The target is a Verruc_Plancto-restricted protein: MNDALEERLGTLCRRDPRYTRNAYTFVLEALDRTIQRLEAARTTSRHVGGKELLAGIRDFGRERFGPMAKEVFNHWGVLATEDFGQIVFNMISIGLLQRRPQDSIQDFADGYDFERVFERDYRVRVPWEELKS

The starting binder is an antibody Fv: VH: DVQLQESGPSLVKPSQTLSLTCSVTGDSDTFLEQSWIRKFPGNRLEYMGYVYFTGSTRYNPSLKSRISITRDTSKNQYYLDLNSVTTEDTATYYCANDIPDYWGQGTLVTVSA VL: DIVLTQSPATLSVTPGNSVSLSCRASQSVKQSLHWYQQKSHESPRLLIKFANQLVSGIPSRFSGSGSGTDFTLSINSVETEDFGMYFCQQDENRPLTFGGGTKLEIK

Here is the predicted structure of the unmutated complex.
């Protein structure tokens, strides 16, 4: 990460104080991870849609933060998947990301509930054999 | 403004490794993706690959494992290594940002015995 | 790989006339099609992105149209500085590919 990227993130945070720098860098890292997964599953697609990115954010959030992912996102100002959409479009607005004509912020509105995917899934993994004893 | 400039040898022998450097000066929007593109005799352009700001790389399958793109963020430099070259690798090599429109001036590399 | 076929290979035109350059993709690239100009001894210069979006600083005599598989670059009233090579490029699918180019030359 160089000083020029850090200055661009600073501009974003000043223009929209809802979100921290960590929210932006997390989305950029999640985008990179999502592209890697699409390449492993298929070799042709260059572009990541909003729904694909949200799935990547879910999986990367689980990997990095586990059951604490919701609390971490909330600390960044991200309360719902729509906030990740706003973060993406904030980066588009300053030229950090490119918008395809078909890209819409609404692609993030039909997302998932943070409590369900980060906390409920982890509770299901409790080893029942230990509890029976 | 962003300025990109390629540097490296203009002549490489077959079976050697072609090594090029892209030096970047100016505006920050060049740092998410840094790519290499080459233009063969006869005006055919080939996208070779890129490195992302995380260090992740993506390469054209046609180059398989011969290609390596790396970066040194402390020097604002990006590198291309192309292993085991043949005369078919003779081309003008450009560094560029993958959309936006900043391209280096290009450097002609000839592979000849 | 997506093949982009540009036609004609060479187009001779008298300055002041208008021309259209064709790019056809072997499968749909939606609107992820970009146009570049390369003059002799220069690097490529982006003219049009996403089929029809004129890049800032590019003269308004350049325009782009099309979607899916068929794309056109139009130059209204060609000027002497417009002569050179024109390439289309798609970035919908990996690997990113370029067309073979159209040479625009003085008649």
């Amino acid at each position: 990460m160089n000083d020029a990227l850090e200055e661009r993130l600073g501009t974003l945070c000043r223009r929209d104080p809802r979100y921290t720098r960590n929210a932006y860098t997390f989305v950029l890292e999640a985008l990179d991870r999502t592209i890697q997964r699409l390449e492993a599953a298929r070799t042709t697609s260059r572009h990541v849609g909003g729904k694909e990115l949200l799935a990547g954010i879910r999986d990367f959030g689980r990997e990095r933060f586990g059951p604490m992912a919701k609390e971490v996102f909330n600390h960044w100002g991200v309360l719902a998947t729509e906030d990740f959409g706003q973060i993406v479009f904030n980066m588009i607005s300053i030229g950090l990301l490119q918008r395809r004509p078909q890209d819409s912020i609404q692609d993030f509105a039909d997302g998932y509930d943070f409590e369900r995917v980060f906390e409920r899934d982890y509770r299901v993994r409790v080893p029942w054999e230990e509890l029976k004893s | 403004d962003v300025q990109l400039q390629e540097s490296g040898p203009s002549l490489v022998k077959p079976s050697q490794t072609l090594s090029l450097t892209c030096s970047v000066t100016g505006d920050s929007d060049t740092f998410l993706e840094q790519s290499w593109i080459r233009k063969f005799p006869g005006n055919r352009l080939e996208y070779m690959g890129y490195v992302y700001f995380t260090g992740s790389t993506r390469y054209n399958p046609s180059l398989k494992s011969r290609i390596s793109i790396t970066r040194d963020t402390s020097k604002n430099q990006y590198y291309l290594d192309l292993n085991s070259v043949t005369t078919e690798d003779t081309a003008t090599y450009y560094c560029a940002n993958d959309i936006p429109d900043y391209w280096g001036q290009g450097t002609l590399v000839t592979v000849s015995a | 790989d997506i093949v982009l076929t540009q036609s004609p290979a060479t187009l001779s035109v008298t300055p002041g006339n208008s021309v259209s350059l064709s790019c056809r993709a072997s499968q749909s690239v939606k609107q992820s099609l970009h146009w570049y100009q390369q003059k002799s001894h220069e690097s490529p210069r982006l003219l049009i992105k996403f089929a029809n979006q004129l890049v800032s600083g590019i003269p308004s005599r350049f325009s782009g149209s099309g979607s899916g598989t068929d794309f056109t670059l139009s130059i209204n009233s060609v000027e002497t500085e417009d002569f050179g090579m024109y390439f289309c490029q798609q970035d919908e699918n990996r690997p990113l590919t370029f067309g073979g180019g159209t040479k625009l030359e003085i008649k």

The site spans target helices, including A4, L28, D32, Q36 and E39, and loops, including R42 to H47 and L96 to P101. Binder residues are marked heavy or light and numbered sequentially along each chain. Structures and outcomes alike are computed rather than measured, with each mutation's effect inferred from a predicted interface.

Round 1. Does Y to R at heavy position 52, with N to Y at light position 93, lose or gain affinity relative to the start?

Result: It gains predicted affinity and becomes the incumbent. Heavy Y52 hydrogen-bonds to the target's L28 backbone and rests against D32; arginine instead forms a salt bridge with that aspartate. Light 93 loses its hydrogen bond to target T44. The charge pairing plausibly helps, but neither mutation is tested alone.

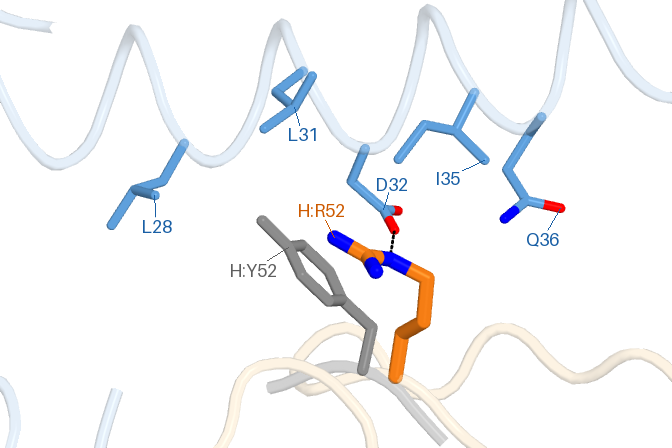
Heavy Y to R at position 52, old side chain gray and new orange, with target L28, D32 and I35 in blue. Dashes in these pictures mark polar contacts in a single prediction; the text goes by what most predictions agree on, which may be fewer bonds.

Round 2. How does E to G at heavy position 33 compare with the incumbent?

Result: It falls far short in predicted affinity. Glycine removes the salt bridge to target R46, and heavy Y50 loses its hydrogen bond to target E39. The acidic partner for R46 appears important.

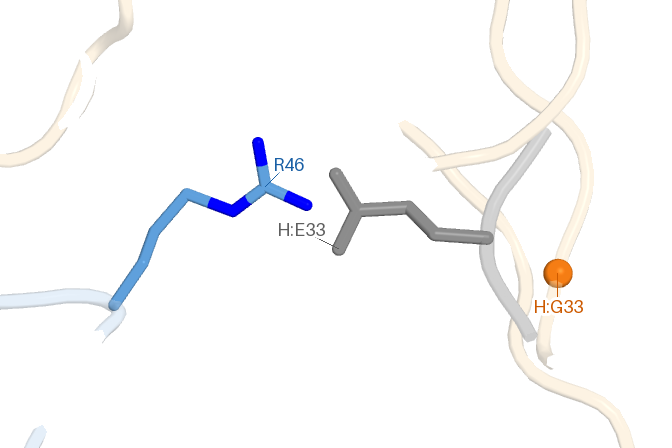
Heavy E to G at position 33, with target R46.

Round 3. Consider F to Y at light position 50 with L to F at light position 96. Does this raise, lower or preserve binding?

Result: It lowers predicted binding. Light 50 trades contact with target H47 for R99, while light 96 still lies against target R46. These small shifts do not clearly explain the loss.

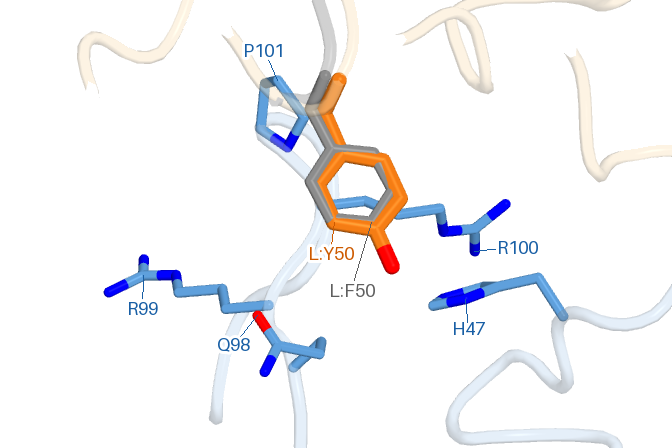
Light F to Y at position 50, with target H47 and Q98 to P101.

Round 4. Evaluate S to G at heavy position 56 with F to L at light position 50: better binder, worse or equivalent?

Result: A far worse binder, as modelled. Glycine gives up a hydrogen bond to target D32. Light F50 spreads across target H47, Q98, R100 and P101, whereas leucine reaches only R100. Either loss could matter.

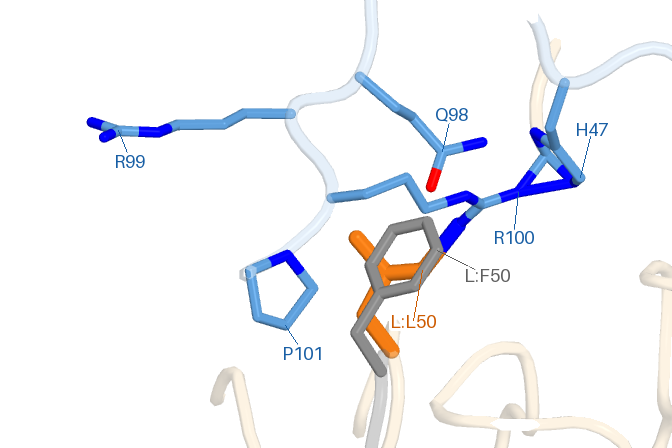
Light F to L at position 50, with target H47 and Q98 to P101.

Round 5. Does D to E at heavy position 29 lose or gain affinity?

Result: Predicted affinity is about the same, and the incumbent stays. Aspartate has no stable contact, while the longer glutamate reaches target R8. The new salt bridge brings no evident benefit, perhaps because water competes for both charges.

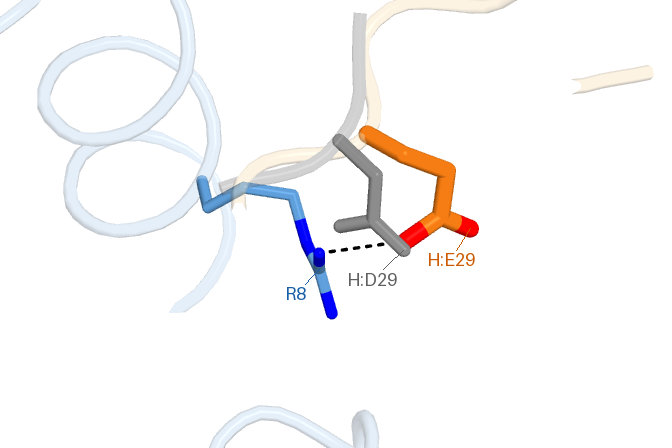
Heavy D to E at position 29, with target R8.

Round 6. How does R to F at light position 94 compare with the incumbent?

Result: It outperforms the incumbent in predicted affinity and is kept. Both side chains lie against target E39, but now heavy Y50 also packs there, and light E92 and Y93 settle against target S45. A few contacts with target R46 and H47 disappear. A neutral ring may suit this spot better than a positive charge near R46.

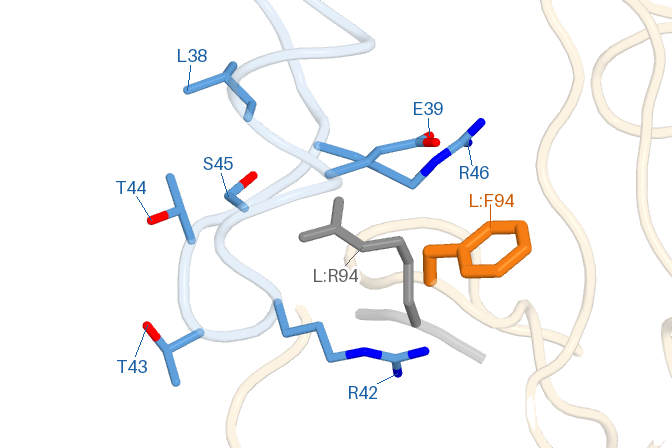
Light R to F at position 94, with target E39 and R42 to R46.

Round 7. Consider D to I at heavy position 29 with F to S at heavy position 31. Is binding raised, lowered or preserved?

Result: Predicted binding is raised, and both mutations carry forward. Unlike aspartate, heavy I29 touches target A4 and makes a backbone hydrogen bond to target N2. Heavy 31 has no lasting contact before or after. Engaging the target's N-terminus may help, though the credit cannot be divided.

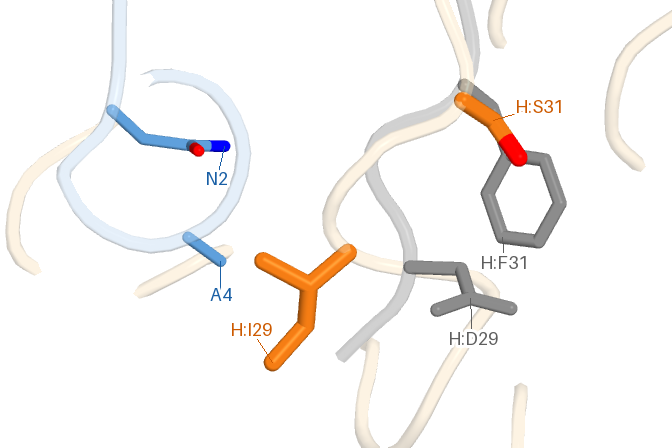
Heavy D to I at position 29 and F to S at position 31, the old binder overlaid on the new pose, with target N2 and A4.

Round 8. Evaluate I to P at heavy position 99 with D to E at light position 91: better, worse or equivalent?

Result: Far worse in predicted binding. Light 91 loses a backbone hydrogen bond to target R46 and a salt bridge to target R100, and heavy I29 loses its contacts too. Proline still touches target Q98, but its rigidity may distort CDR-H3.

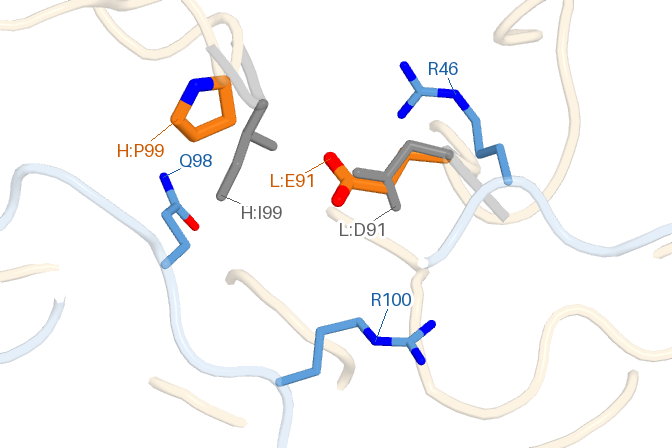
Light D to E at position 91 and heavy I to P at position 99, with target R46, Q98 and R100.

Round 9. Does R to H at heavy position 58, with L to D at light position 96, lose or gain affinity?

Result: It loses a great deal of predicted affinity. Heavy 58 gives up hydrogen bonds to target Q36 and swaps its salt bridge with target E39 for a hydrogen bond. Light D96 gains a salt bridge to target R46, which may not repay the cost of burying a charge.

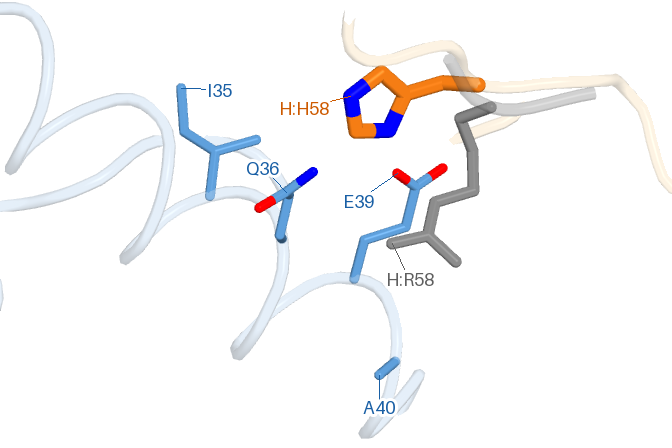
Heavy R to H at position 58, with target Q36 and E39.

Round 10. How does Y to R at light position 93, with L to V at light position 96, compare with the incumbent?

Result: It falls short in predicted affinity. Tyrosine covers target T44 and S45, whereas arginine only grazes T43. Valine still meets target R46, but heavy Y50 and light F94 stop packing against target E39. The lost aromatic contacts are a plausible cause.

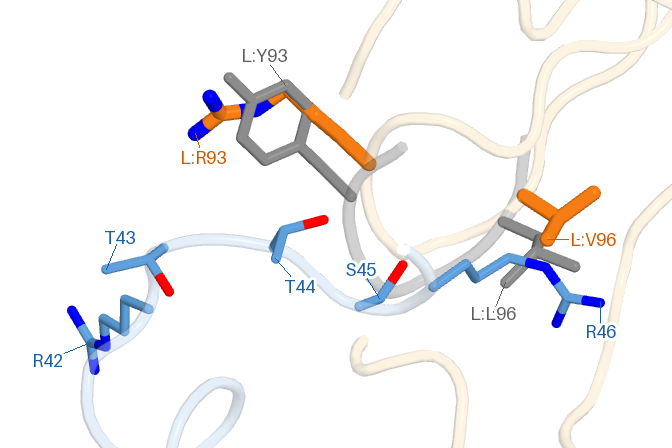
Light Y to R at position 93 and L to V at position 96, with target R42 to R46.

Round 11. Consider I to L at heavy position 29 with D to E at light position 91. Does this raise, lower or preserve binding?

Result: It roughly preserves predicted binding, and the incumbent stays. Leucine repeats isoleucine's contacts. Light E91 now keeps aspartate's bonds and adds a salt bridge to target R46. This suggests that the loss in round 8 comes from proline, alone or in combination.

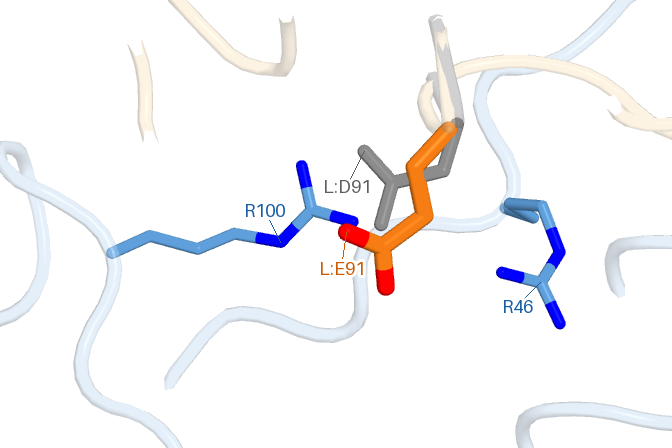
Light D to E at position 91, with target R46 and R100.

Round 12. Evaluate I to A at heavy position 29 with T to V at heavy position 54: better, worse or equivalent?

Result: About equivalent in predicted binding, so neither is kept. Alanine retains the backbone bond to target N2 but leaves A4. Valine touches target D32 without threonine's hydrogen bond. A new bond from heavy N76 to target N2 may compensate.

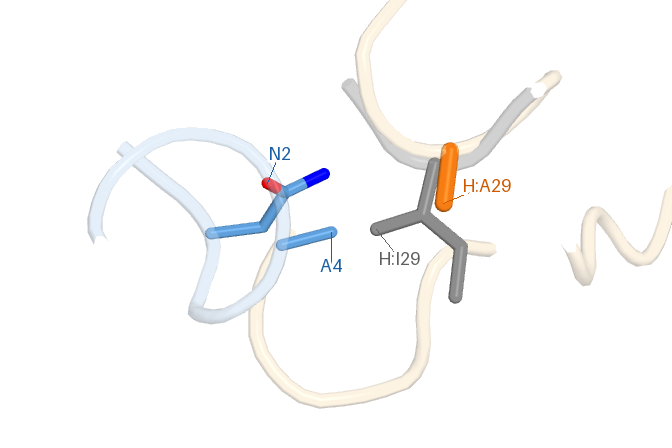
Heavy I to A at position 29, with target N2 and A4.

Round 13. Does T to S at heavy position 54, with R to N at heavy position 58, lose or gain affinity?

Result: It gains predicted affinity and becomes the incumbent. Serine keeps threonine's contacts with target D32 and adds a backbone hydrogen bond, while heavy S56 loses its bond there. Asparagine hydrogen-bonds to target E39, giving up arginine's salt bridge and its bonds to target Q36. Heavy L32 gains contact with target L28 and L97, so the smaller pair may allow a closer fit.

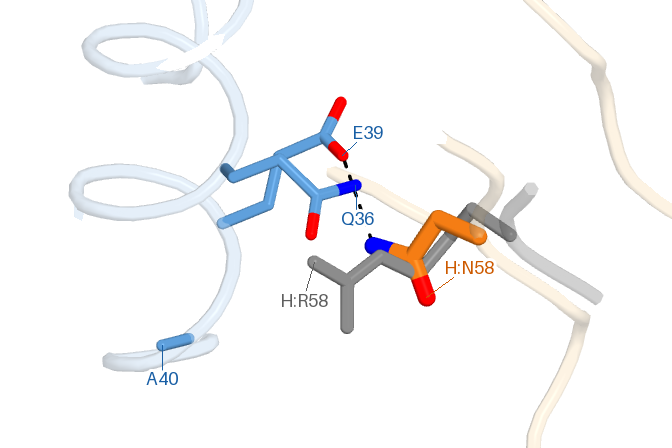
Heavy R to N at position 58, with target Q36, E39 and A40.

Round 14. How does F to Q at heavy position 53, with E to M at light position 92, compare with the incumbent?

Result: It falls far short in predicted affinity. In the incumbent, heavy F53 rests on target L5, T25 and L28, and light E92 hydrogen-bonds to target S45 and R46. The variant cannot be placed reliably, so its contacts are unknown. Losing either the hydrophobic ring or the polar side chain could be responsible.

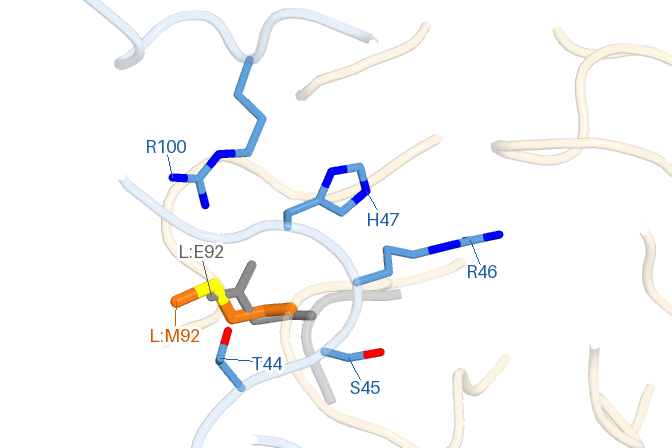
Light E to M at position 92, with target T44 to H47 and R100.

The best design comes from round 13 and is predicted to bind far better than the start, with a confidently modelled interface. It carries heavy I29, S31, R52, S54 and N58, and light Y93 and F94.

Its sequence is: VH: DVQLQESGPSLVKPSQTLSLTCSVTGDSITSLEQSWIRKFPGNRLEYMGYVRFSGSTNYNPSLKSRISITRDTSKNQYYLDLNSVTTEDTATYYCANDIPDYWGQGTLVTVSA VL: DIVLTQSPATLSVTPGNSVSLSCRASQSVKQSLHWYQQKSHESPRLLIKFANQLVSGIPSRFSGSGSGTDFTLSINSVETEDFGMYFCQQDEYFPLTFGGGTKLEIK

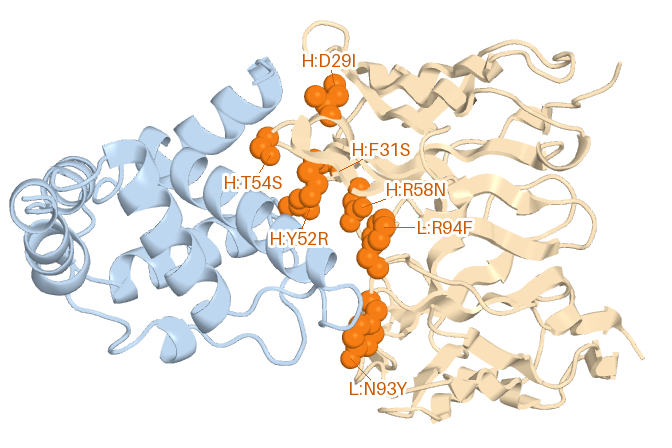
The final complex, target pale blue and binder pale orange, with side chains that differ from the start as orange spheres.

The predictions favor complementary charges at two places: an acid at heavy 33 for target R46, and arginine at heavy 52 for target D32. Small polar residues at heavy 54 and 58 suit target D32 and E39. Aromatic rings supply much of the packing, with heavy F53 on the helices, light F50 on the target's Q98 to P101 loop, light Y93 along target T43 to S45, and light F94 against target E39. Heavy 29 appears to accept several aliphatic side chains.

The predictions argue against glycine at heavy 33. Less certainly, because the mutations come in pairs, they disfavor proline at heavy 99, glycine at heavy 56, and replacing heavy F53 or light F50, E92, Y93 or L96. An added salt bridge is no guarantee of better predicted binding.